Q: A phenylalanine sits on one of the target's strands, between a loop and a run of greasy side chains. What protein is this, and what binds there?

A: It is the UPF0102 protein HOB18_07025 from Nitrospinaceae, possibly just one domain, paired with a 68-residue minibinder. All structures here are models, and every effect on binding is predicted from them rather than measured.

Q: Take this as the target: MTEKRLKLGREGEDAAVAFLKDKGYRIIQKNFRSKLGEIDIIAQQKETVIFIEVKSRASHQFGHPFNAITPAKQGKIIQVAQSFLAKHRLMGNPARFDVVGLTIDPGNAKAFQIELLENAFQIS

And this as the starting binder: MKEYLKKMQKFVRRYFLELAEENDVEEDIAEEFIDYFIENASLFPPPLDNETVLKEFAKKKRAERAKQ

The predicted pose of the binder on its target:
Amino acid sequence: MTEKRLKLGREGEDAAVAFLKDKGYRIIQKNFRSKLGEIDIIAQQKETVIFIEVKSRASHQFGHPFNAITPAKQGKIIQVAQSFLAKHRLMGNPARFDVVGLTIDPGNAKAFQIELLENAFQIS
Amino acid sequence: MKEYLKKMQKFVRRYFLELAEENDVEEDIAEEFIDYFIENASLFPPPLDNETVLKEFAKKKRAERAKQ
């Protein structure tokens, strides 16, 4: 089975941002880059700073992919997040890592959907 | 309709238009497929990939045009 690689693009980014706003997130920054890597969306809910990875997936038969971020990628995201917190003097705030998933899957009850996974991983 | 649903539909449309171009599906057929997909999402059979469902829709529409 051949599957077209799904690129997030502007439309996907806009959908993720709008979804987070609808969930009550206040968007701080998009596409934060540092020497250590990138974070797609940084938001806040009360005092909690939320670092968000946005994943997009075309049709697969192998479960939901958005729950599995590799330990290596988790480590990179954590390092970039700590850099952001230090730079903006937010190290004292609670921090959380979320995933937003955009799926186009014709075989699912919802052929397309946006989902939020809160606390997808934690600093161990 | 909630704003994020509108933006998600734009994301779906962009994806299928690009997929249609890569698979030599006529743009007018692709646009018709996209409207159908968005409105009838729960009616597709158990999972094939998006490329397959688009191609099968296009094949059906070409055949319908040939009968007109």

Each mutant alters the best design so far, and the residues it touches are the target's. First, binder K7 lies against helix residues D14, A15 and A18, while N50 touches P106 and hydrogen-bonds to the I104 backbone. Would skipping K7→D with N50→D mean missing a better binder?

A: No, predicted binding falls sharply, with no reliable pose. An aspartate near target D14 may be repelled, though either substitution could be responsible.

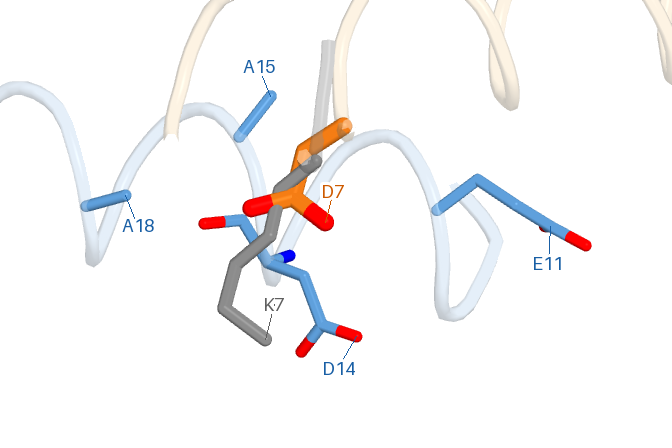
K7→D near target D14, A15 and A18, with old side chains gray, new ones orange and target residues blue. Here and below, any dashes link polar atoms that lie close in one sampled model; some don't hold up in repeat predictions, and the text doesn't count them.

Q: Y15 touches target L6, A58 and I104. Would Y15→Q with N50→F strengthen binding?

A: Yes, the prediction improves, making this the best design so far. Q15 hydrogen-bonds to the target's K7 backbone, while F50 trades the old hydrogen bond for packing against A58 and P106. A ring plausibly suits that nonpolar patch, but the credit is shared.

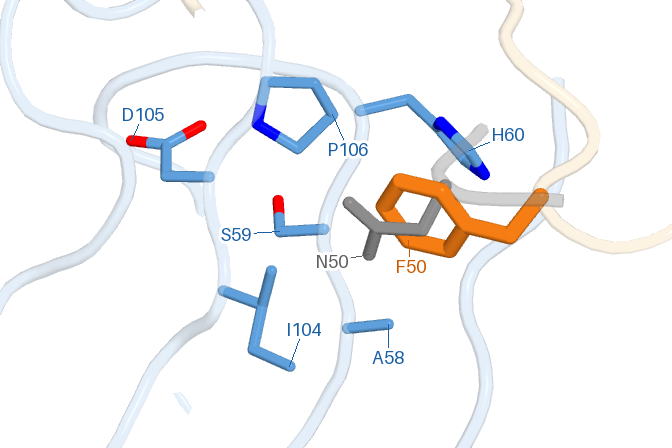
N50→F beside target A58, I104 and P106.

Q: M8 meets target A15, L102, F112 and I114; F11 nestles among L6, L8, E11, G12, S56 and L102. Could M8→F with F11→Y weaken the interaction?

A: Yes, it is predicted to. F8 reaches further along the strands, and Y11 hydrogen-bonds to target S56 and the K7 backbone but leaves L6 and L8. The new bonds may not repay burying a hydroxyl.

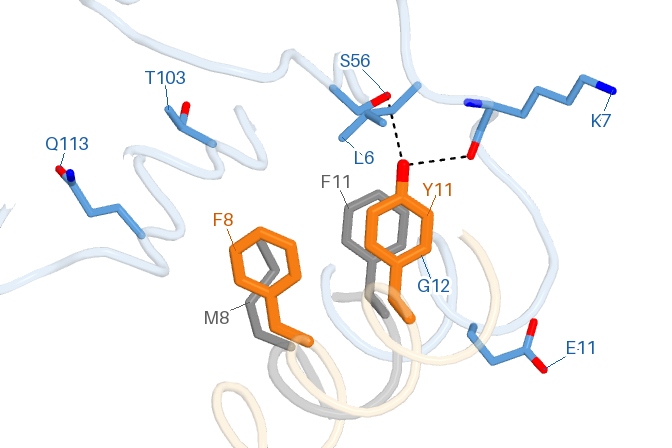
F11→Y and M8→F with target K7, S56, T103 and Q113.

Q: Q9 touches target F112, and F44 grazes P106 and G107. Would dropping Q9→E with F44→M cost me a better binder?

A: No, predicted binding is about the same, so neither is kept. E9 still touches F112 and M44 makes no lasting contact, suggesting both side chains are peripheral.

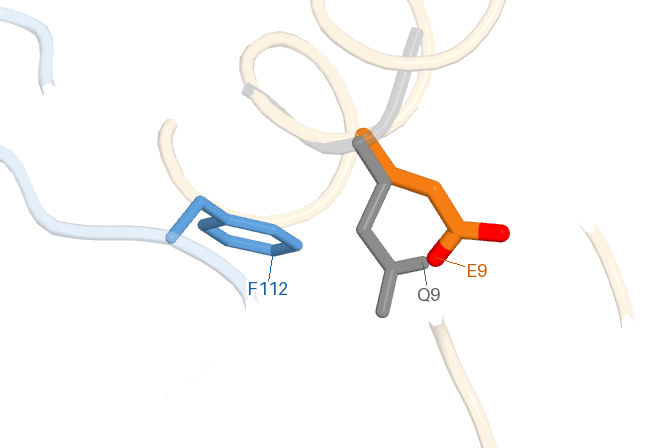
Q9→E beside target F112.

Q: A41 touches target A111 and shares a backbone hydrogen bond with G107. If the binder carried F11→R and A41→Y, would it bind more strongly?

A: No, it is predicted to bind far worse, and its placement is uncertain. A charge in F11's greasy pocket and a ring in alanine's small space are both plausible causes.

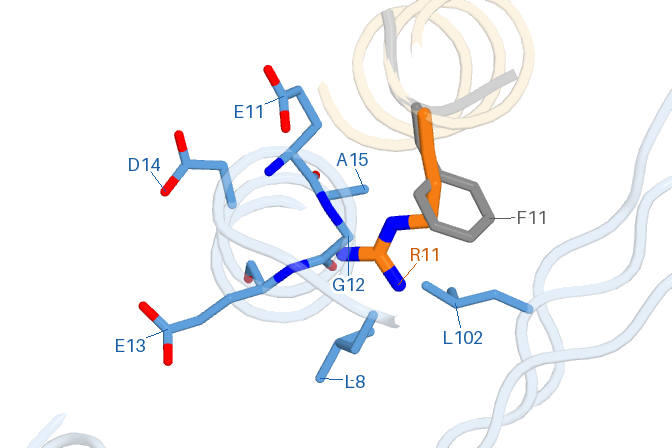
F11→R, overlaid on the earlier pose, near target L8, E11 and L102.

Q: Q15 touches target L6 and I104 besides bonding to the backbone; P46 has no stable contact. Could Q15→R with P46→M hurt?

A: Yes, badly: the models find no dependable binding mode. Arginine may be too long here, or losing proline may loosen the binder's loop.

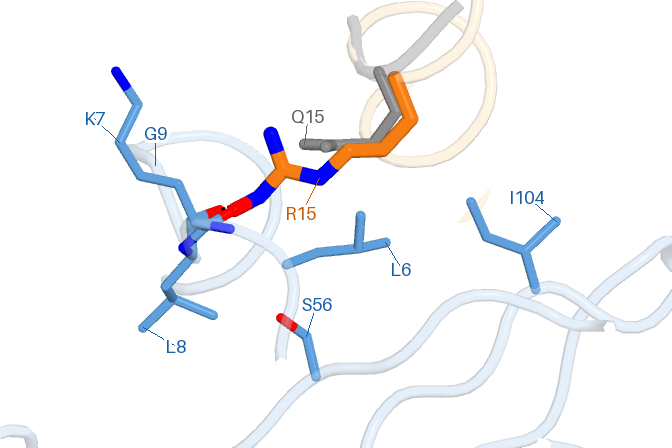
Q15→R near target L6, K7 and I104.

Q: K2 forms a salt bridge with target D22, and L48 rests on P106. Is K2→F with L48→K worth keeping?

A: No, predicted binding declines. Neither new residue holds on to the target, probably because each has the chemistry the other site needs.

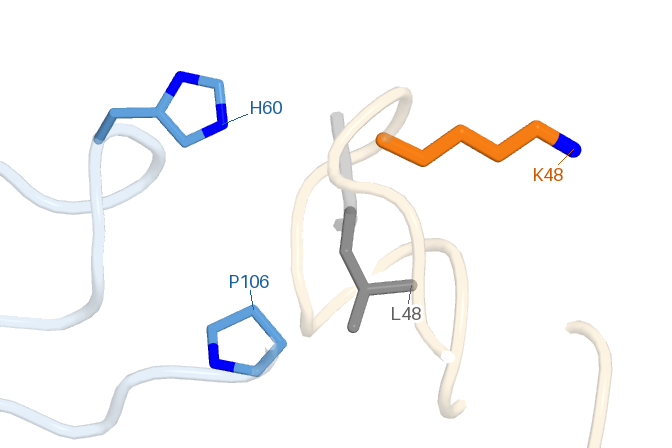
L48→K near target H60 and P106.

Q: Y4 lies across target A18, F19, D22 and I114, and L5 touches F112. Would Y4→N with L5→M tighten binding?

A: No, the prediction is much worse, with no trustworthy complex. Asparagine probably cannot cover the surface tyrosine does, although M5 may contribute.

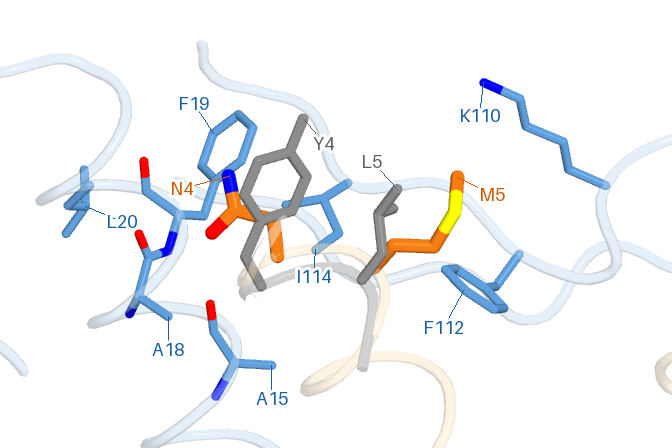
Y4→N and L5→M, overlaid on the earlier pose, near target A18, F19 and F112.

Q: Returning to the pair around target L102, could M8→R with F11→M weaken binding?

A: Yes, the predicted loss is large and the pose unresolved. Arginine would bring charge into a hydrophobic groove, and methionine may fill the ring's pocket poorly.

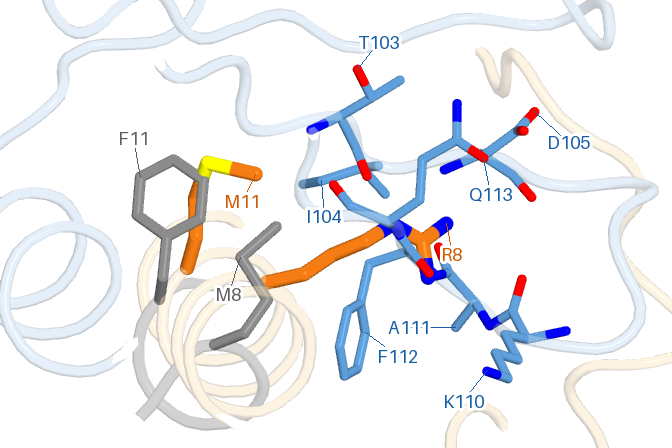
M8→R and F11→M, overlaid on the earlier pose, near target I104 and F112.

Q: L48 and F50 both touch target P106, and F50 also meets A58. I'm tempted to drop L48→T with F50→T. Would I miss anything?

A: No, predicted binding drops steeply, without a convincing pose. Threonines are likely too short and polar to cover this patch.

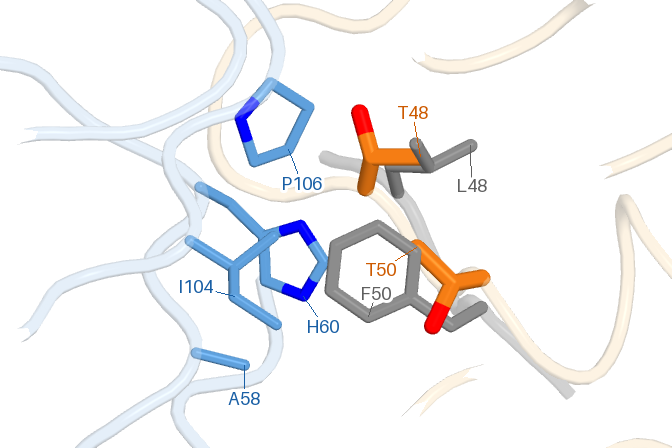
F50→T and L48→T, overlaid on the earlier pose, near target A58 and P106.

Q: Neither V25 nor L43 steadily touches the target. Would V25→I with L43→K strengthen binding?

A: Yes, the prediction improves, and both are carried forward. Neither makes steady contact, but binder F37, I38 and A41 now meet target F112 as L5 and Q9 leave it. The effect seems indirect.

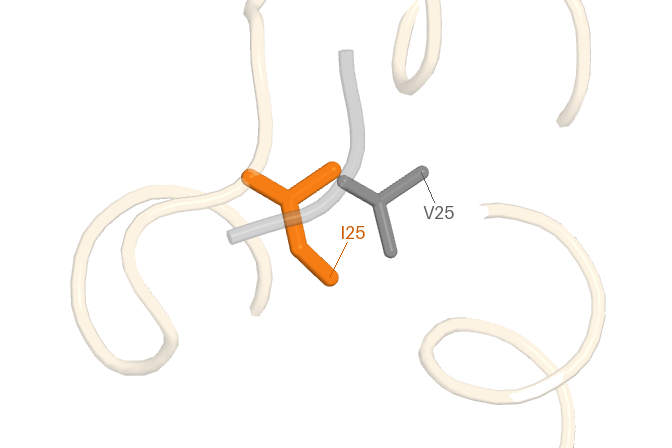
V25→I, with no target residue close enough to draw.

Q: Q15 touches target L6 and bonds to the K7 backbone; F50 now covers A58, I104 and P106. Could Q15→N with F50→L weaken the interaction?

A: Yes, modelled binding is weaker. N15 keeps those contacts, while L50 loses P106, so the smaller side chain at 50 is the likelier cause.

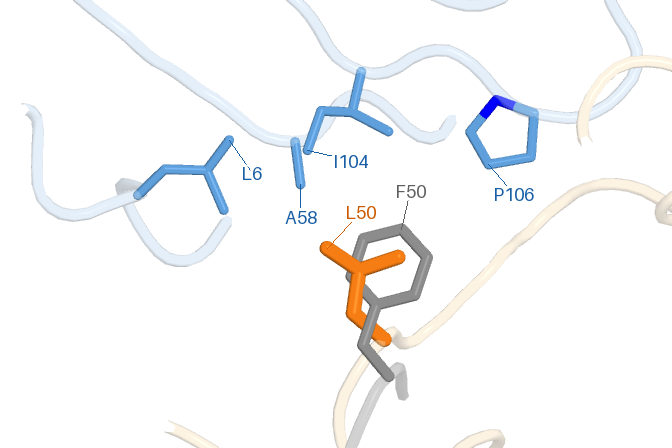
F50→L beside target A58, I104 and P106.

Q: P47 touches target P106, while I see no steady contact for L54. Would omitting P47→G with L54→I mean missing a better binder?

A: Yes, predicted binding improves, giving a new best design so far. G47 only brushes target H60, and I54 stays off the interface. The contacts do not explain the gain.

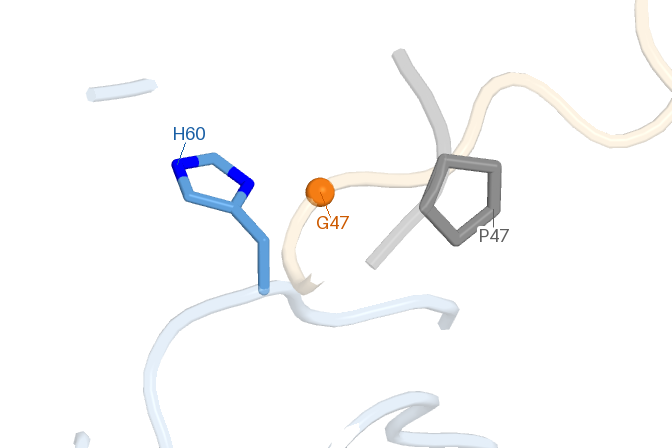
P47→G near target H60, with the old binder overlaid on the new pose.

Q: F37 meets target I104, P106 and F112, and P45 skims P106. With F37→L and P45→Y, would binding get stronger?

A: No, it is predicted to get much weaker. L37 touches P106 and A111 but loses I104 and F112, while Y45 grazes G107. Binder A41 also loses its backbone bond. The ring may be needed to bridge the strands.

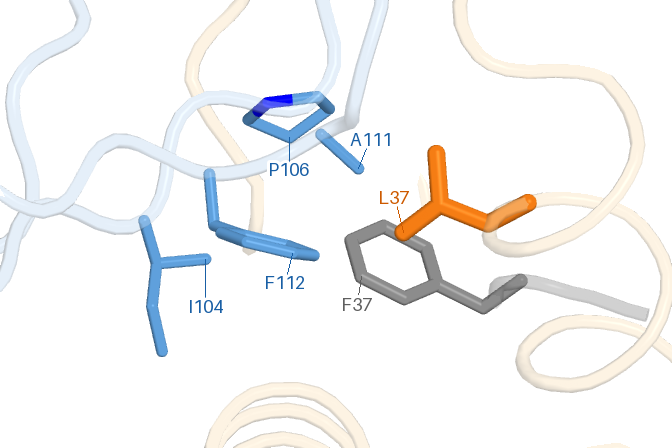
F37→L among target I104, P106, A111 and F112.

Q: Binder K7 still lies along target D14, A15 and A18, and Q15 retains its backbone bond. Could K7→L with Q15→L weaken binding?

A: Yes, according to the prediction. L7 loses A18, and L15 touches target L6 but cannot hydrogen-bond through its side chain. Added grease apparently does not compensate.

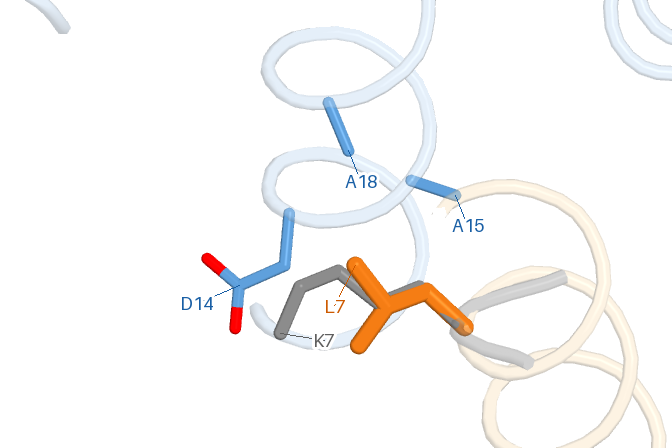
K7→L beside target D14, A15 and A18.

Q: E3 grazes target A18, while A41 touches F112 and bonds to G107. Should E3→V with A41→I stay on the panel?

A: No, predicted binding is far worse. V3 remains marginal. I41 keeps the bond and adds P106 and A111, but binder F37 loses I104 and F112, suggesting that bulk at 41 displaces it.

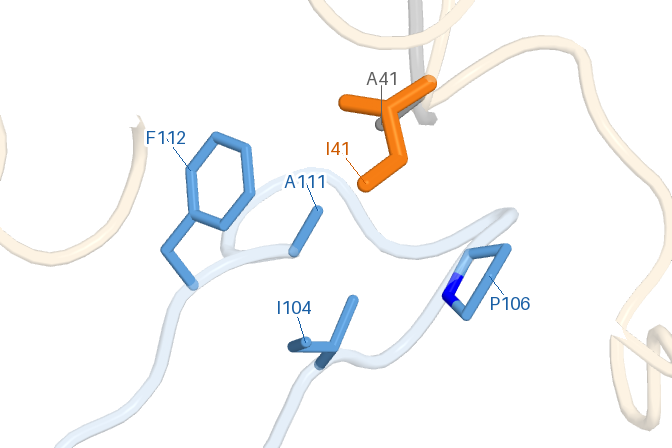
A41→I among target I104, P106, A111 and F112.

Q: F44 now has a backbone hydrogen bond to target G107. Would F44→Y, with K7→R along the target's helix, strengthen binding?

A: No, the predicted decline is large. R7 gains a salt bridge to D14 but loses A18, and Y44 loses the backbone bond. Binder F37 and I38 leave F112, which may outweigh the new ion pair.

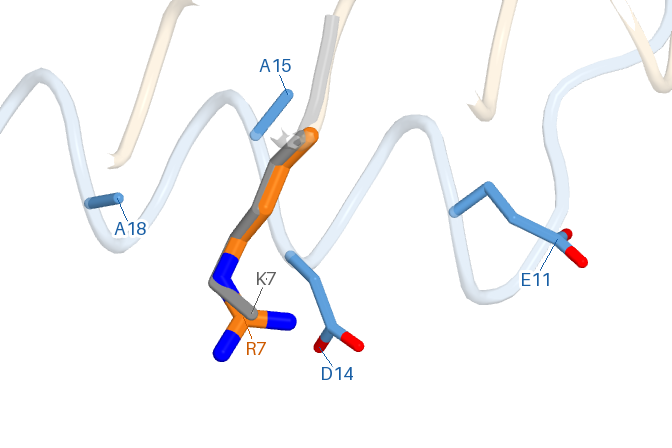
K7→R near target E11, D14, A15 and A18.

Q: K10 just reaches target E11, and I38 rests on F112. Could K10→E with I38→L weaken the interaction?

A: Yes, it is expected to. E10 puts like charges close together, L38 only brushes A111, and binder F37 loses F112 too. Either repulsion or altered packing could explain it.

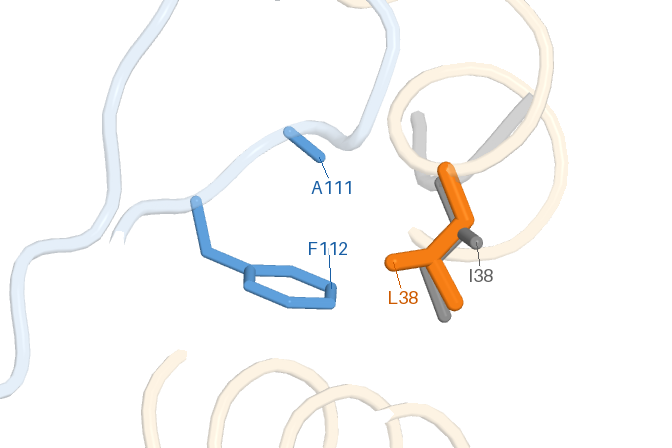
I38→L near target A111 and F112.

Q: Which design comes out best overall?

A: The one carrying Y15→Q, N50→F, V25→I, L43→K, P47→G and L54→I. It is predicted to bind far better than the start, with a confidently modelled interface: MKEYLKKMQKFVRRQFLELAEENDIEEDIAEEFIDYFIENASKFPPGLDFETVIKEFAKKKRAERAKQ

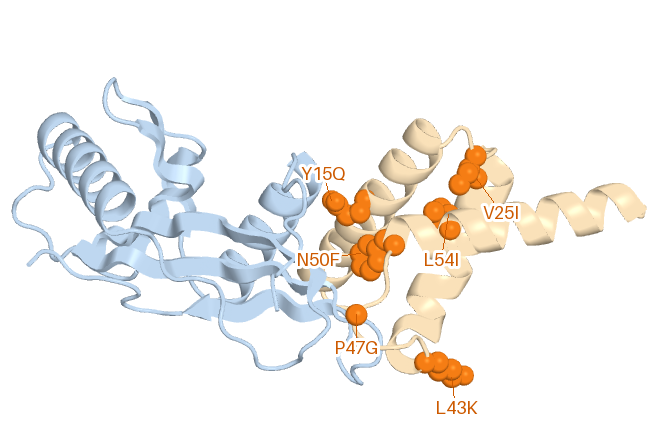
The final complex, target pale blue and binder pale orange, with changed side chains as orange spheres.

Q: So what does this target want from a binder?

A: The predictions favor hydrophobic cover over target L102, I104, P106 and F112. On the binder's first helix, that means phenylalanine at 11, methionine at 8 and valine at 12, with tyrosine at 4 against the target's helix. Elsewhere it means rings at 37 and 50, supported by I38, L48 and a small residue at 41.

Polar contacts line the rim: binder K2 with target D22, R14 with E11, and Q15 with the target's K7 backbone, plus backbone bonds from binder 41 and 44 to G107. Lysine remains the preferred residue at binder 7.

The predictions discourage charge at 8 or 11, smaller replacements for the rings, bulk at 41, and acids facing target E11 or D14. Since substitutions come in pairs, these individual preferences are inferences. Extra contacts alone do not ensure a better prediction, and positions away from the interface can matter too.